The target is a LexA family protein from Bradyrhizobium.

Target sequence: MSQKSGARFTEKQGHYLAFIYTYSHMFGRPPAEADMRRHFGVSPPSVHQMIVTLERNGLIRRRADTPRSIEILVRPENLPILSWLGIKPSKSL

Starting nanobody, numbered sequentially along the chain: EVQLVESGGGLVQAGESLRLSCAASGSISGVLMVGWYRQPPGKQREGVAAIMFLNSLEYAESVKGRFAISKANAKNTVYLQMNSLRPEDTAVYYCKVLTTKGHYWGQGTQVTVSS

Predicted starting complex, target first:
Amino acid sequence: MSQKSGARFTEKQGHYLAFIYTYSHMFGRPPAEADMRRHFGVSPPSVHQMIVTLERNGLIRRRADTPRSIEILVRPENLPILSWLGIKPSKSL
Amino acid sequence: EVQLVESGGGLVQAGESLRLSCAASGSISGVLMVGWYRQPPGKQREGVAAIMFLNSLEYAESVKGRFAISKANAKNTVYLQMNSLRPEDTAVYYCKVLTTKGHYWGQGTQVTVSS
Repeated sequence: MSQKSGARFTEKQGHYLAFIYTYSHMFGRPPAEADMRRHFGVSPPSVHQMIVTLERNGLIRRRADTPRSIEILVRPENLPILSWLGIKPSKSL
Repeated sequence: EVQLVESGGGLVQAGESLRLSCAASGSISGVLMVGWYRQPPGKQREGVAAIMFLNSLEYAESVKGRFAISKANAKNTVYLQMNSLRPEDTAVYYCKVLTTKGHYWGQGTQVTVSS
């Protein structure tokens, strides 16, 4: 696997990045912090701290004081994938 | 290439249930999300429910508690159980697969809920 300068993130950070990307594709706008709190089942300070960390690490950009302004800065091929639609079972497809 | 075929739409009365199916076939890699969208009459297509990485689920606020998305891995099929249907749920429902390289849509299935 090749090293990519923008792909330096922990597994947990990757989960947030994947959520931001897929939520944005689902709803046509980025998630608010409340959406992430609900989805991950964590406290508001935990979500906020994660967002600050992602921004500090150059993994997202956002406009301060603007809800739903988060954009990921990581390419989609570096995001965790859903394994259920693999053509791995040789007979089920 | 991925082909998606929806089924299960129809006409029902308010309060009734329907179950939609989306069968996926073809070669798929890099799947990020599978989900359901709907296009109500005269409105833009909107997201309804999705399965994301680690089987996490997301729903539009208007359907939470009434709709349930699920999948059957062995059948490469995703489902949308729609309970307590309302006239405002009337729409063409589309299946979508989002991959790292793009997305794929089904042809849609009509759901009509009369009061």

All structures and effects come from comparing computed interfaces, and none is measured.

Step 1 makes four substitutions in the starting binder, our initial reference: G to S at position 30, V to I at 31, M to R at 52 and S to N at 56. Our model estimates that they greatly diminish binding. The complex can no longer be placed reliably, so new contacts are unknown. M52 originally lies against target F19, T22 and Y23, and burying a charged arginine there may be costly, though no substitution is isolated.

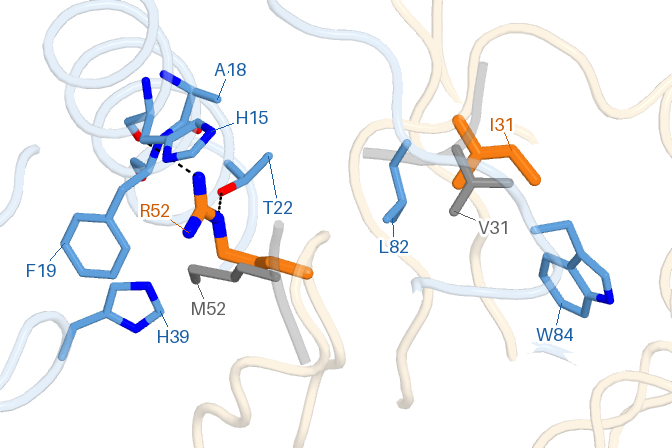
M52R and V31I near target F19, T22 and L82, with old side chains gray, new ones orange and target residues blue. Only one of the repeated predictions is pictured each time, with dashes for its possible hydrogen bonds; a bond that most other predictions lack is treated as absent in the text.

Step 2 changes M to F at position 33, in CDR1. The variant is predicted to bind much worse. The ring keeps methionine's contact with target T22 and adds M26, but the binder settles differently. Its V31 loses a backbone hydrogen bond to target L82, while L32 leaves target Y21 and V34 leaves target W84. In this sequence, the rigid ring seems to fit only at the expense of neighboring contacts.

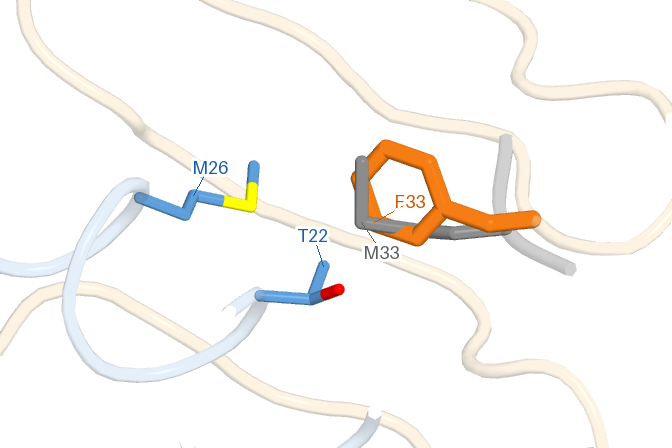
M33F by target T22 and M26, with the old binder overlaid on the new pose.

Step 3 combines S to T at position 29, M to F at 33, L to D at 54 and E to I at 58. Relative to the reference, this makes a better predicted binder, and it becomes the new reference. I58 gives up a salt bridge to target R38 and a hydrogen bond to H39, lying instead against F19, T22 and F27, a largely nonpolar patch suited to isoleucine. D54 gains a hydrogen bond to target H15, and T29 makes no lasting contact. F33 now touches target T22, H25 and M26 without displacing the binder, so its effect apparently depends on the accompanying substitutions.

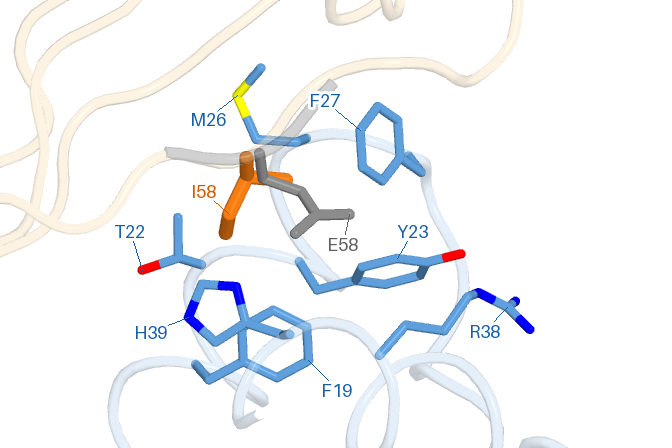
E58I among target F19, T22, F27, R38 and H39.

Step 4 changes M to F at position 52, in CDR2. If it is introduced, binding is expected to weaken sharply. The ring keeps target F19 and T22 but trades A18 for Y23 and M26. Binder D54 switches its hydrogen bond from target H15 to H39, and binder G47 loses a backbone bond to target M26. The extra bulk may unsettle the loop in this background.

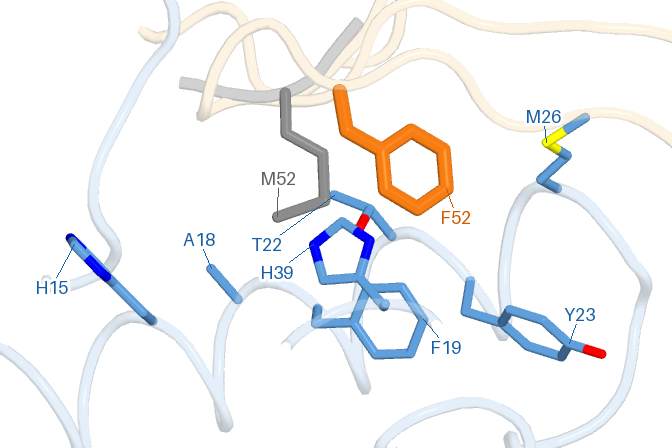
M52F near target A18, F19, T22, Y23 and M26.

Step 5 changes L to A at position 57. Our model estimates that this boosts binding, and the variant becomes the reference. Both side chains only graze target H39, so the effect is probably indirect. Binder I58 gains target Y23 and F53 gains target G14, while M52 loses target A18. The loop may settle differently, but the contacts do not clearly explain the gain.

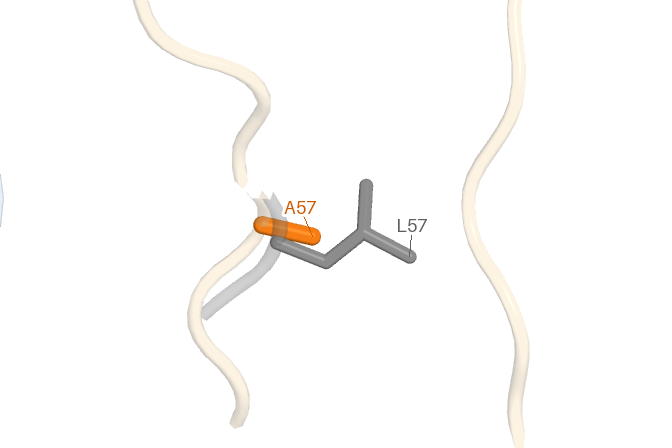
L57A, with no target residue close enough to be drawn.

Step 6 pairs M to F at position 52 with L to S at 98, in CDR3. The variant is predicted to bind better and is carried forward as the reference. F52 now spans target A18, F19, T22 and H39, where methionine reached only F19 and T22. The small S98 largely withdraws from target Y21 and H25, and binder F33 picks up Y21. Compared with step 4, positions 57 and 98 both carry smaller residues, and either might help the rings find room.

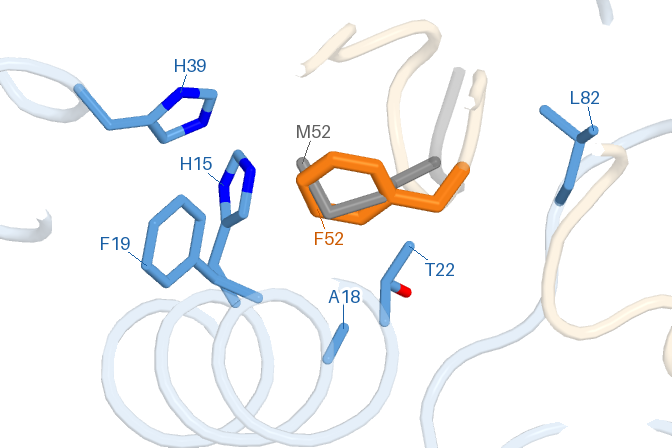
M52F beside target A18, F19, T22 and H39.

Step 7 changes I to F at position 28, G to M at 30, V to F at 31 and F to M at 53. Relative to the reference, the result is a far poorer predicted binder. Positions 28 and 31 both leave target W84, and 31 also loses its backbone bond to L82. M30 reaches target I81, but M53 abandons H15 and P80 for L82. The bulkier CDR1 plausibly fits badly against this target loop.

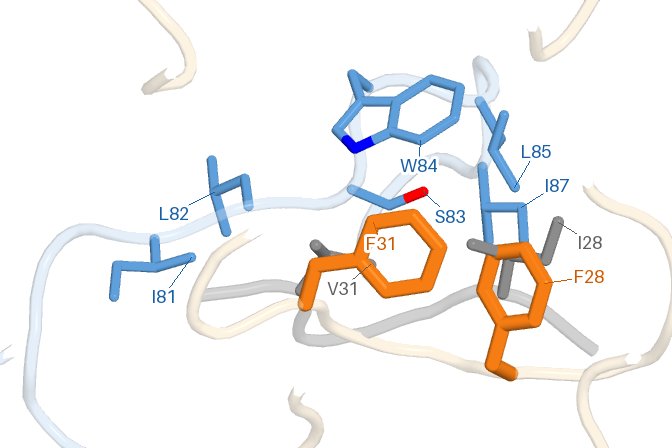
V31F and I28F along target L82, W84, L85 and I87.

Step 8 changes T to F at position 100. With this substitution, binding is expected to stay about the same, and the reference stands. Either residue rests against target P76 and E77, so the larger ring finds no additional partner.

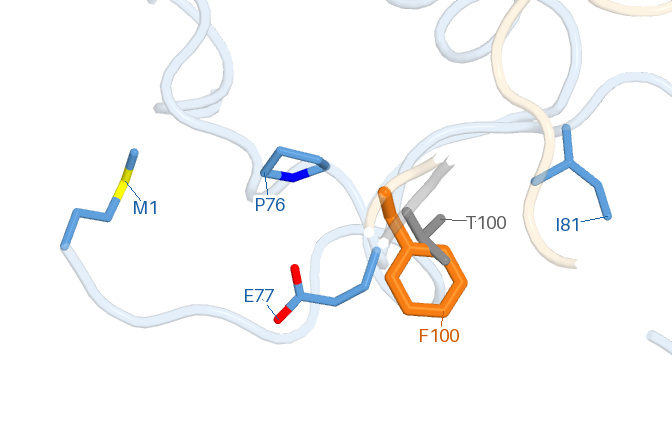
T100F beside target P76 and E77.

Step 9 changes F to I at position 52 and S to Y at 56. Our model estimates a large loss of binding. The shorter I52 keeps target F19 and T22 but misses A18 and H39. Y56 lies against target H15 and H39, without serine's hydrogen bond to H15. Both the reduced coverage and the missing bond could contribute.

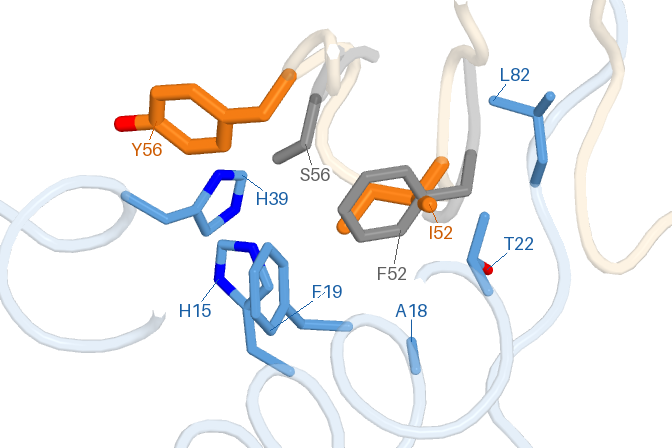
F52I and S56Y near target H15, A18, F19 and H39.

Step 10 changes F to P at position 53 and I to Q at 58. This variant is predicted to bind far worse. P53 trades target H15 and P80 for A18. Q58 forms a hydrogen bond to target H39, as the original glutamate did, but gives up T22, Y23 and M26. That bond seems a poor exchange for nonpolar contact, although proline may also distort CDR2.

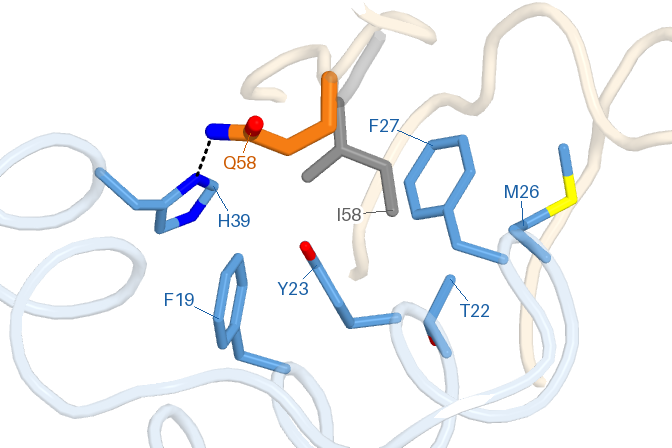
I58Q among target F19, T22, Y23, M26, F27 and H39.

Step 11 changes L to P at position 32. Against the reference, this makes a much poorer predicted binder. Leucine bridges target Y21 and L79, whereas proline reaches only I81. The binder moves, and the backbone bond between its V31 and target L82 disappears. Proline restricts the backbone and lacks an amide hydrogen, which probably disturbs this stretch of CDR1.

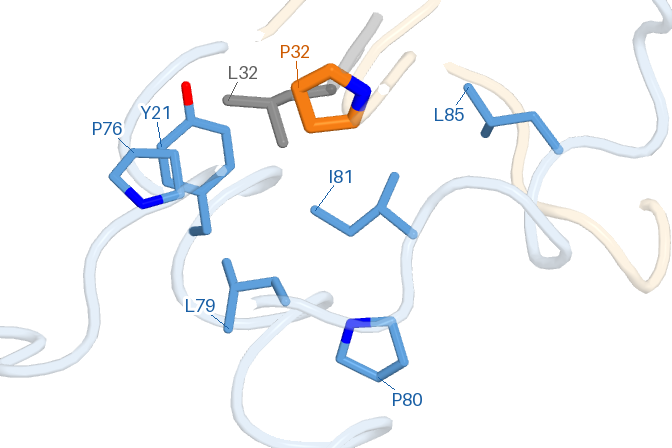
L32P near target Y21, L79 and I81.

Step 12 changes F to Y at position 33, F to M at 52, N to G at 55 and I to L at 58. If these are introduced, binding is expected to weaken. Y33 keeps the same partners, and position 55 has little contact to lose. M52 drops target A18 and H39, and L58 drops M26 and F27, suggesting that shape matters even among hydrophobic side chains.

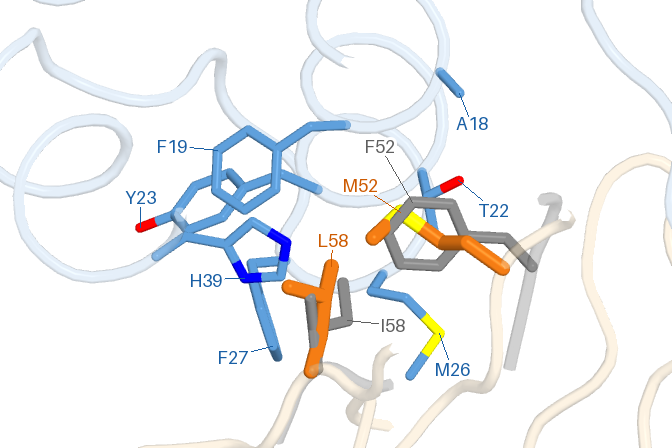
I58L and F52M near target A18, M26, F27 and H39.

Step 13 changes I to V at position 28 and T to P at 100. Our model estimates essentially unchanged binding, so neither is kept. V28 touches target I87 instead of W84, while P100 retains P76 and E77. Position 100 again appears tolerant.

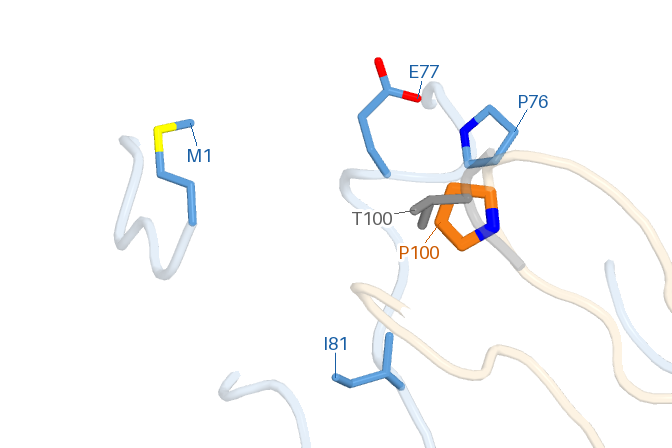
T100P beside target P76 and E77.

Step 14 changes I to V at position 28, A to G at 50, F to Y at 53 and A to I at 57. The variant is predicted to bind worse, although Y53 adds a hydrogen bond to target H15. V28 leaves target W84, and G50, lacking alanine's methyl group, scarcely reaches M26. I57 restores bulk where trimming helped in step 5, which may be part of the cost.

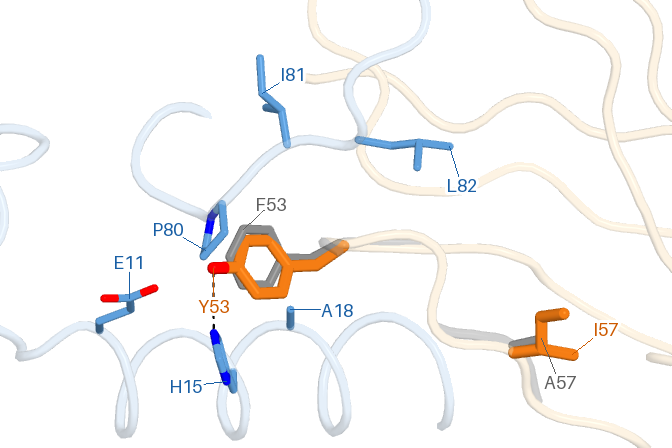
F53Y and A57I with target H15, A18 and P80.

Step 15 changes I to V at position 28 and V to I at 34. Relative to the reference, this gives an equivalent predicted binder, and the reference stays. V28 only brushes target W84, while the longer I34 keeps W84 and adds L82. The changes may offset each other, or both may be minor.

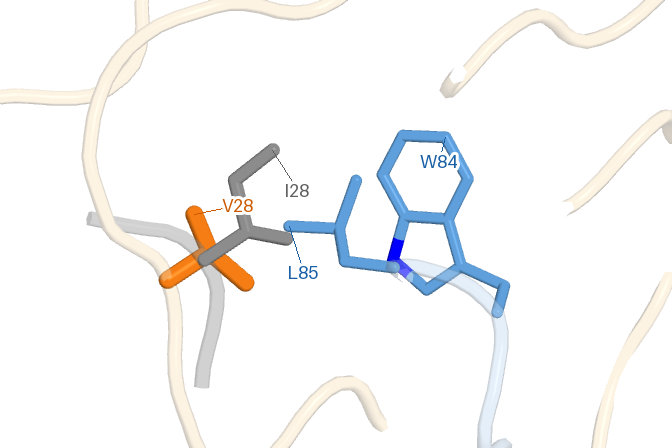
I28V near target W84 and L85.

Step 16 changes F to Y at position 33, F to P at 53, A to L at 57 and I to F at 58. With these in place, binding is expected to fall steeply. Y33 and F58 both lose target M26, F58 also loses T22, and P53 leaves H15. Binder Y37 no longer hydrogen bonds to the backbone of target H25. The bulkier residues may prevent a close fit against this helix, though proline could share the blame.

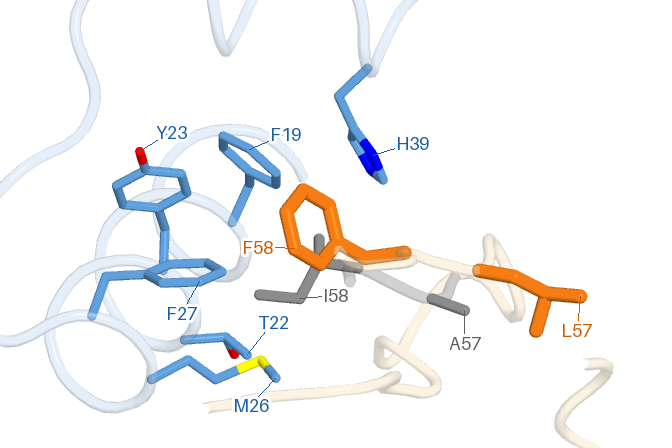
I58F and A57L near target F19, Y23, M26 and F27.

Step 17 changes F to I at position 33, G to N at 35, I to L at 51 and F to M at 52. Our model estimates that they diminish binding. I33 loses target H25 and M26, M52 loses A18 and H39, and binder Y37 and A50 also part from M26. N35 and L51 hardly meet the target, so removing the two rings is a plausible cause.

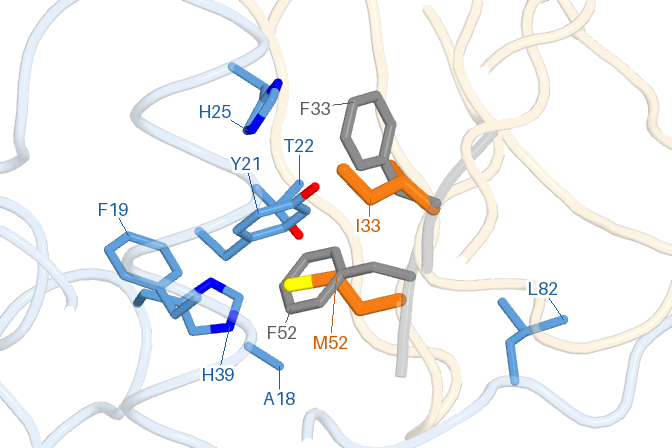
F52M and F33I near target A18, T22, H25 and H39.

The best design is the step 6 variant, predicted to bind far better than the start. It carries T29, F33, F52, D54, A57, I58 and S98.

Final sequence: EVQLVESGGGLVQAGESLRLSCAASGSITGVLFVGWYRQPPGKQREGVAAIFFDNSAIYAESVKGRFAISKANAKNTVYLQMNSLRPEDTAVYYCKVSTTKGHYWGQGTQVTVSS

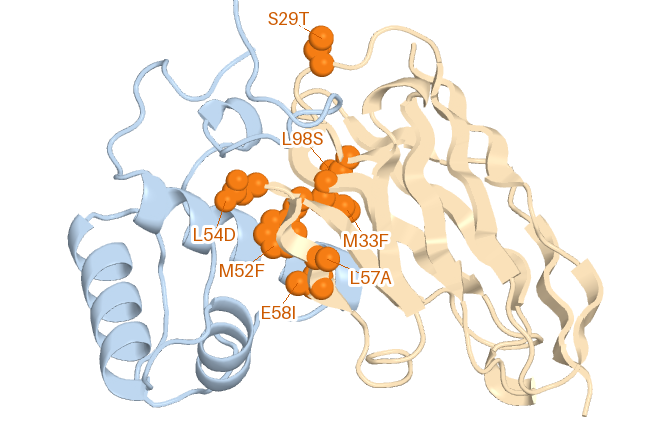
The final complex, with target pale blue, binder pale orange and side chains that differ from the start as orange spheres.

The predictions favor hydrophobic coverage of the target's helical face from A18 to F27: phenylalanine at binder positions 33 and 52, isoleucine at 58, and a small residue at 57. The rings depend on context, since each lowers predicted binding when first introduced alone. Around them, the best design uses F53 and a hydrogen bond from S56 to engage target H15, and Y37 to bond to the backbone of target H25.

On the target loop from L79 to W84, the predictions favor keeping binder V31 with its backbone bond to target L82, leucine at 32, and an aliphatic residue at 34 against target W84. Position 100 accepts varied side chains, and 28 tolerates valine. Proline at binder position 32 is best avoided. So, on weaker evidence from combined substitutions, are proline at 53, arginine at 52, polar or aromatic residues at 58, and added bulk across 28 to 31.